Q: The target is a DUF4825 domain-containing protein from Bacillaceae, possibly just one domain of it, and the design is a 69-residue minibinder.

Target sequence: MNKQFIFPILLFVFLLSACTSEDELSGQTFDVAYIPGPVSQEDFDNPNRYDSIMTLEFLDGKVITNSIDYKKGTYELIDDELIVHFESDNEYLKIEFKVNESDKDFSKYSATIHNAEYEITDTEQISRFKNLTNRLIKDMPIEFLREESL

Starting binder: MLKLKKKLTKKQLIQALALLFDAGQSIKWFEKVIKNAKESGDPAYEKLKEQYKVTVDFYYELKEVVKNQ

This is the structural model for those sequences.
Amino acid sequence: MNKQFIFPILLFVFLLSACTSEDELSGQTFDVAYIPGPVSQEDFDNPNRYDSIMTLEFLDGKVITNSIDYKKGTYELIDDELIVHFESDNEYLKIEFKVNESDKDFSKYSATIHNAEYEITDTEQISRFKNLTNRLIKDMPIEFLREESL
Amino acid sequence: MLKLKKKLTKKQLIQALALLFDAGQSIKWFEKVIKNAKESGDPAYEKLKEQYKVTVDFYYELKEVVKNQ
């Protein structure tokens, strides 16, 4: 029993270590928000002056947003590019953020929306993604506001 | 015209009402952001107005679908 479990336990621990996501996003919620510029430095430093586009809750390669009902998306951070992808039977939305470490203590990233790709297959069905998609503007400057500043 | 679904199931109608509410909130968001963008001289102002119009059109299209149930 014990010797037979030692090998599976070691493999299981290794798999757990490989499966546990310790990425810098997992376990956190952000308010992805825009502030129309140019504004004063005082306004840039005030988290209450930012207008939310969406919330993003990250967990182990999965992401949930308040803007798309019961759809879990996926995310991937490669270098300075954060890719968020939502997909259903009928619709597809991929958002590419160009991110940098924020110099603001209330924000994780200063970013821009580098690209947003939206497609729908059956236009006779009611779109679930269109409202969010309509708020995504290429090159819009945004901040990823930390949950505690919401 | 528009992608109108003449008859929705009860589940689809509940979803449509939730989306209609969300689109209404988006309209309020755009109105606030556009006002701020105009006052600040944000170069995104014209694109924001375009997306506002698209959102308003979506809202009223969805509203007509819901009303015709």

How does the binder sit?

A: Mainly through two helices. The first runs from the target's Arg128, past Asn131 and Arg135, to Asp51, Tyr34 and the loop around Pro36. The second lies against the target's Ile126, Lys130, Asn134 and Ile137. Every structure and outcome here is computed, and none comes from a measurement.

Q: If a variant with L4V and D22E were built, would it beat the starting design at binding the target?

A: Most likely, yes, by the prediction. In the binder's opening loop, Leu4 grazes the target's Glu124, while Val4 makes no lasting contact. In the first helix, Asp22 hydrogen-bonds to the target's Asn131, while the longer Glu22 only brushes Asn66, Ser67 and Asn131. These contacts don't explain the gain, and neither mutation can be credited alone. Both enter the running best.

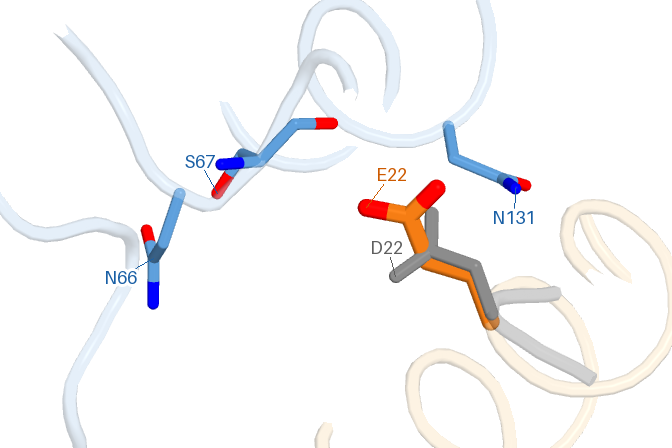
D22E is shown near the target's Asn66, Ser67 and Asn131, with the old side chain gray, the new one orange and target residues blue. Each close-up shows one of several predicted models, with close polar atoms joined by dashes; the text follows the consensus of the predictions, so the two can differ.

Q: What does S26Q do to affinity?

A: It sharply reduces predicted affinity. The binder's Ser26, in the first helix, hydrogen-bonds to the target's Arg135. Gln26 rests against Asn131 and Arg135 without that bond, suggesting that a short polar side chain fits this spacing better. Serine stays.

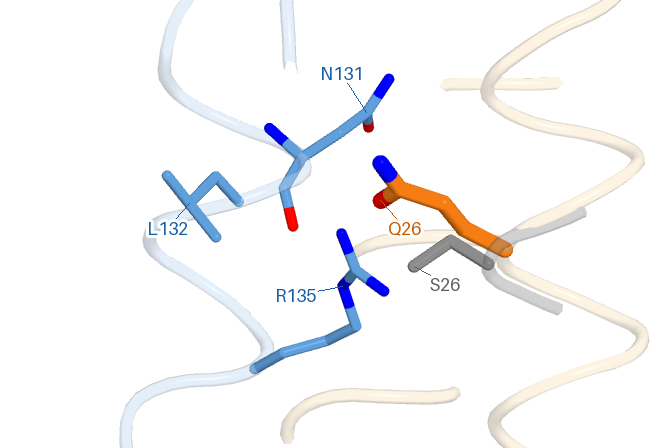
S26Q is shown with the target's Asn131, Leu132 and Arg135.

Q: Does F30Y strengthen binding?

A: No, predicted binding gets much weaker. The binder's Phe30, one turn further along, lies against the target's Arg135. Tyrosine adds only a hydroxyl, which may be hard to accommodate, but the variant has no reliable modelled placement to show a cause. Phenylalanine stays.

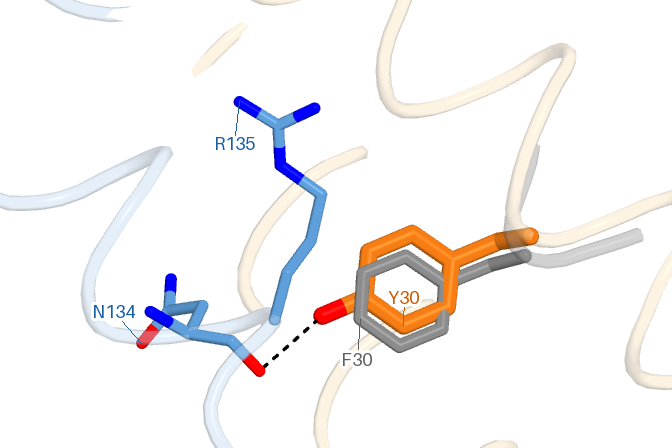
F30Y is shown with the target's Asn134 and Arg135.

Q: Is the V33A variant expected to keep, gain or lose binding?

A: It is expected to lose a great deal. The binder's Val33, also in the first helix, nestles among the target's Tyr34, Pro36 and Asp51. Ala33 only skims Tyr34 and Asp51, so removing valine's methyl branches probably leaves the space underfilled. Valine stays.

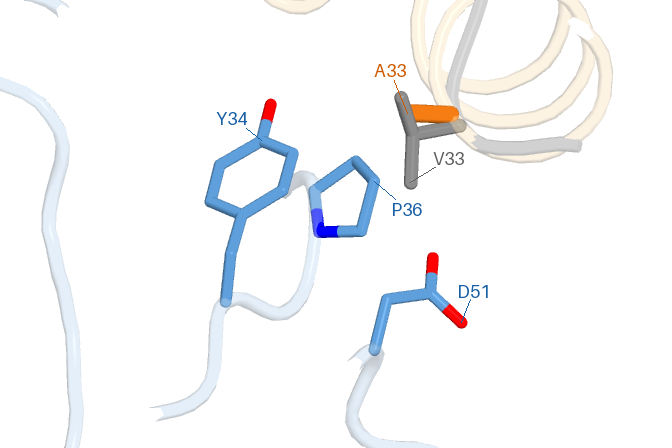
V33A is shown with the target's Tyr34, Pro36 and Asp51.

Q: Would an L19D variant beat the running best?

A: Most likely, yes, as modelled. The binder's Leu19, in the first helix, leans on the target's Arg128. Asp19 keeps that contact, adds a salt bridge to the arginine and gains a backbone hydrogen bond with the target's Asn131. A carboxylate complements arginine's positive charge as leucine cannot, which plausibly explains the gain. L19D is carried forward.

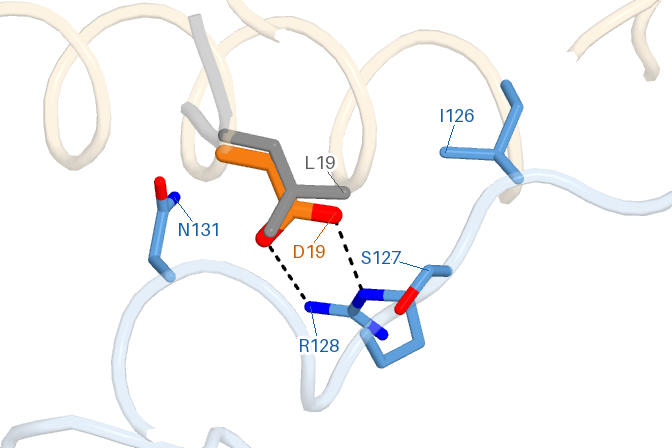
L19D is shown with the target's Ile126, Ser127, Arg128 and Asn131.

Q: What does K6R do to affinity?

A: It leaves predicted affinity about where it is. Neither lysine nor arginine at this position in the binder's opening loop holds a contact with the target, and the charge is unchanged. The running best keeps Lys6.

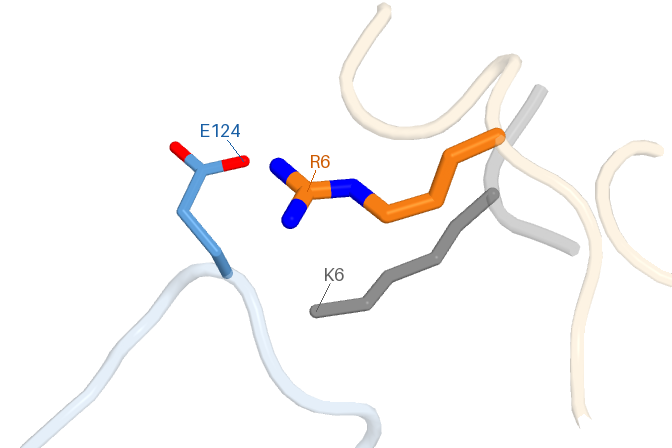
K6R is shown with the target's Glu124.

Q: Does L2F strengthen binding?

A: No, predicted binding stays about the same. Near the binder's tip, Leu2 grazes the target's Thr123 and Glu124, whereas Phe2 settles against Ile126. A backbone hydrogen bond with the target's Asn131 also shifts from the binder's Asp19 to Glu22. A hydrophobic contact from a possibly mobile end may be worth little. Leucine stays.

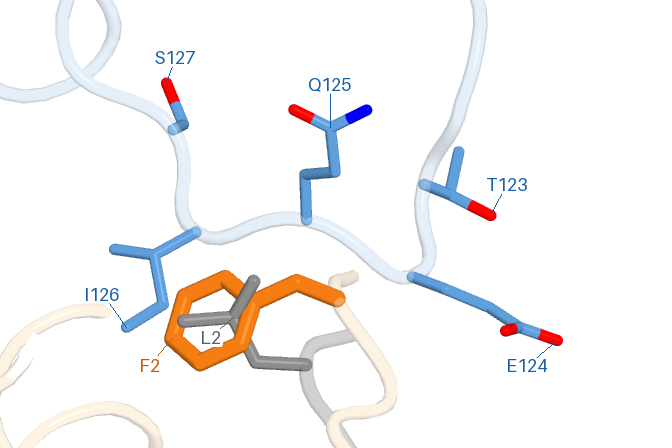
L2F is shown with the target's stretch from Thr123 to Ser127.

Q: Should A44L keep, gain or lose binding?

A: It is predicted to gain. The binder's Ala44, early in the second helix, hardly reaches the target's Tyr34. Leu44 fits against both Tyr34 and Met140, probably covering hydrophobic surface that alanine is too short to bury. A44L joins the running best.

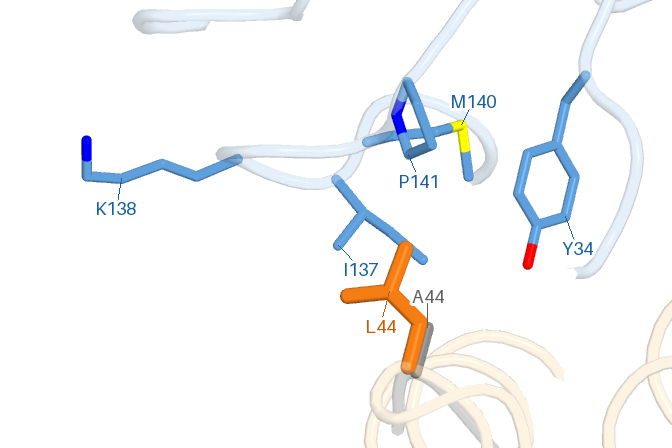
A44L is shown with the target's Tyr34, Ile137 and Met140.

Q: Would a Q51I variant outperform the running best?

A: Probably not; it is predicted to fall far short. The binder's Gln51, in the second helix, hydrogen-bonds to the backbone of the target's Asn134 and touches Ile137. Ile51 touches both, but its side chain cannot hydrogen-bond. Elsewhere, the binder's Val33 gains contact with the target's Pro36, while the binder's Asp19, Trp29 and Leu48 lose contacts. The missing bond and this wider disturbance may both contribute. Glutamine stays.

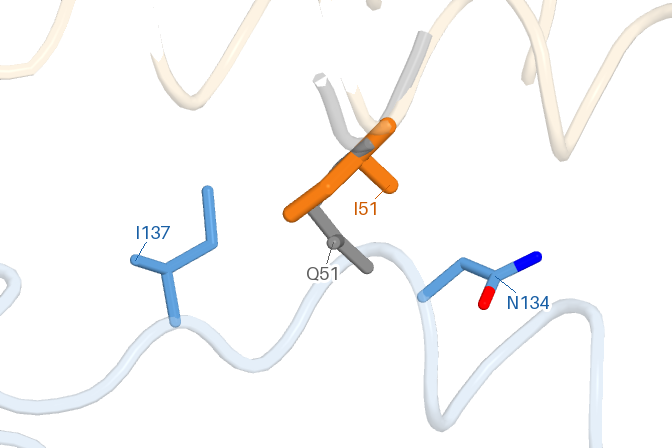
Q51I is shown with the target's Asn134 and Ile137.

Q: What do D42N and K47S together do to affinity?

A: They reduce predicted affinity. The binder's Asp42, in the loop between the helices, hydrogen-bonds to the target's Tyr34 and Gly37 backbone and touches Pro36. Neutral Asn42 keeps only the Tyr34 bond. In the second helix, Lys47 lies along the target's Ile137, which Ser47 scarcely reaches. The binder's Trp29 also loses its hold on the target's Ser52 and Ile53, though the binder's Glu22 gains a salt bridge to the target's Arg135. Either mutation could be responsible, and neither is kept.

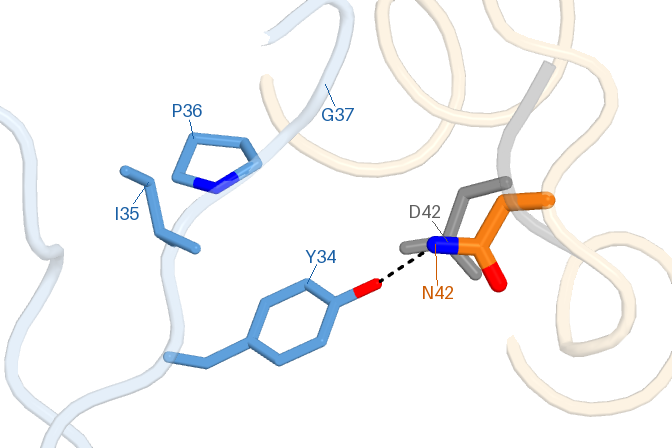
D42N is shown with the target's Tyr34, Ile35, Pro36 and Gly37.

Q: Do S40T and F58W strengthen binding?

A: No, modelled binding is about the same. At the end of the binder's first helix, Thr40 preserves serine's hydrogen bond to the target's Gly37 backbone and also touches Pro38. In the second helix, Phe58 rests on the target's Ser127, Lys130 and Asn131. Trp58 extends to Ile126 and hydrogen-bonds to Asn131. The added contacts bring no evident net benefit, so the pair is dropped.

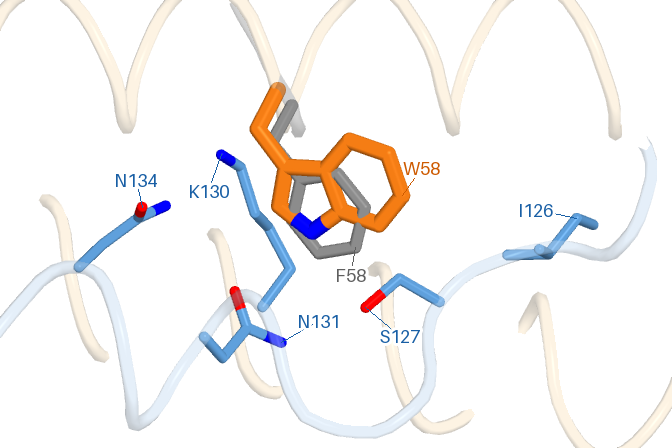
F58W is shown with the target's Ile126, Ser127, Lys130 and Asn131.

Q: Is a variant with F30P and L44V expected to keep, gain or lose binding?

A: It is expected to lose heavily. The binder gives up Phe30, which meets the target's Arg135, and Leu44, which meets Tyr34 and Met140. Proline tends to break helices and valine has less reach than leucine, but the model cannot place this variant with confidence or separate the effects. Both are discarded.

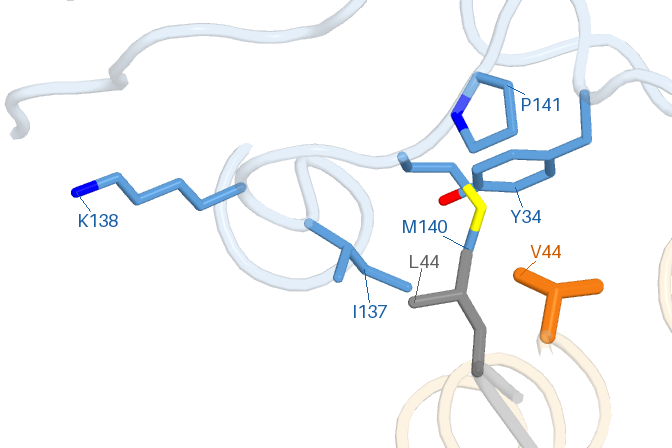
L44V is shown with the target's Tyr34, Ile137 and Met140.

Q: Would an N36F variant beat the running best?

A: Probably not; they are predicted to be even. Asparagine and phenylalanine at this spot in the binder's first helix both touch the target's Pro36, so the ring finds no new partner. The binder's Val33 gains contact with that proline as its Asp42 loses it. Asn36 stays.

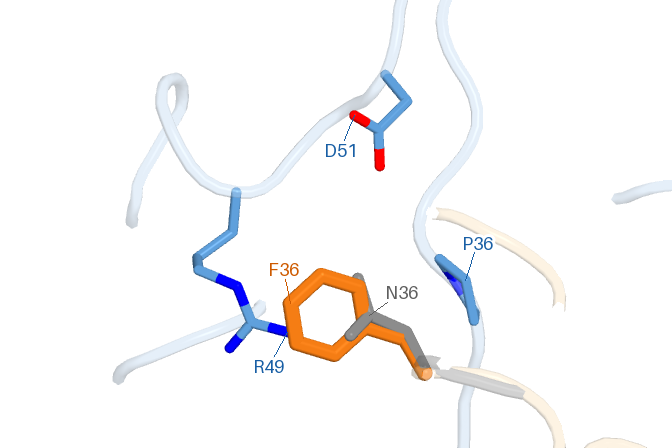
N36F is shown with the target's Pro36, Arg49 and Asp51.

Q: What do W29Y and V33T do to affinity?

A: Together they lower predicted affinity. The binder's Trp29, in the first helix, spans the target's Tyr34, Asp51, Ser52, Ile53 and Arg135, and hydrogen-bonds to the Ser52 backbone. Tyr29 retains only Asp51. The more polar Thr33 still meets the target's Tyr34 but trades Asp51 for Pro36, and the binder's Leu48 loses that tyrosine. Losing tryptophan's broad ring is a plausible cause, though threonine may share the blame. Neither is kept.

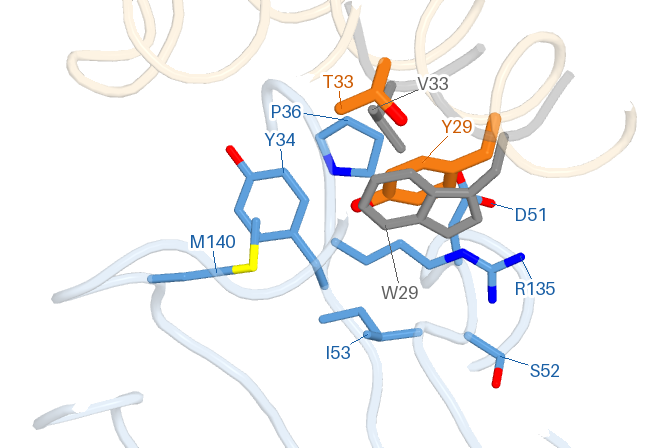
W29Y and V33T are shown with the target's Tyr34, Pro36, Asp51, Ser52, Ile53 and Arg135.

Q: Does F30Y with A37G strengthen binding?

A: No, predicted binding is far weaker. Here the binder's Tyr30 keeps phenylalanine's contact with the target's Arg135 and hydrogen-bonds to the backbone of Asn134 and Arg135. Gly37, like alanine, only brushes the target's Pro36, and may loosen the first helix. The binder's Asp19 and Phe58 lose contacts, while its Val33 gains Pro36 on the target. Since F30Y also does badly alone, tyrosine is the likelier cause despite its new bonds. The running best is unchanged.

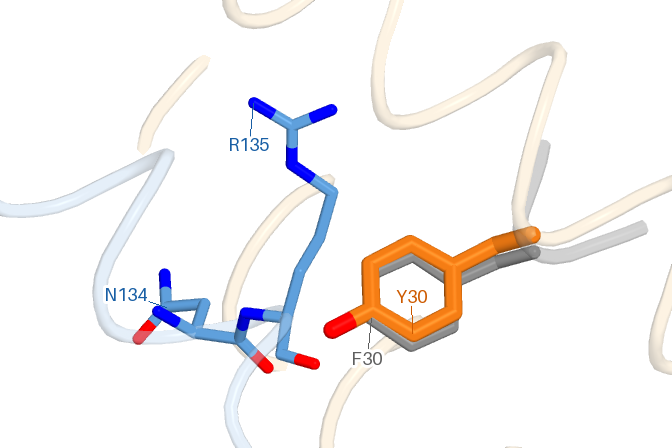
F30Y is shown beside the target's Asn134 and Arg135.

Q: Should K47E keep, gain or lose binding?

A: It is predicted to keep it. The binder's Glu47 lies against the target's Ile137 as lysine does, suggesting that reach matters more than charge here. The binder's Glu22 and Ser26 gain hydrogen bonds with the target's Asn131, while the binder's Asp19 and Gln51 lose theirs to Asn131 and Asn134, respectively. Lysine stays.

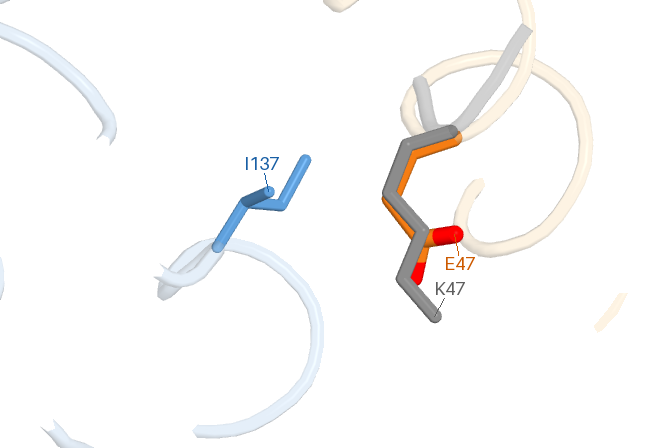
K47E is shown with the target's Ile137.

Q: Which design is best overall?

A: The one carrying L4V, L19D, D22E and A44L. It is predicted to bind far better than the start, with a confidently modelled interface.

Final binder: MLKVKKKLTKKQLIQALADLFEAGQSIKWFEKVIKNAKESGDPLYEKLKEQYKVTVDFYYELKEVVKNQ

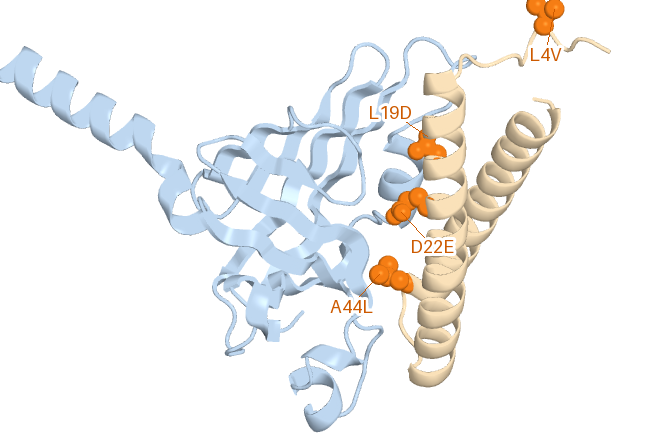
The whole final complex is shown with the target pale blue, the binder pale orange and side chains that differ from the start as orange spheres.

Q: What does this target want from a binder?

A: The predictions favor an acidic side chain at binder position 19, facing the target's Arg128, and hydrophobic bulk around the target's Tyr34, supplied by Val33 and Leu44. They favor the binder's Ser26 and Phe30 against the target's Arg135, and Gln51 within hydrogen-bonding reach of the target's Asn134 backbone. The binder's broad Trp29 and loop-gripping Asp42 also look worth preserving, though each is changed only alongside another mutation.

They disfavor glutamine at binder position 26, tyrosine at 30, alanine at 33 and isoleucine at 51, and proline within a helix is a general risk. The substitutions at 2, 6 and 36, the charge reversal at 47 and the paired enlargement of 40 and 58 make little predicted difference, so extra bulk or contacts alone are no assurance of a better design.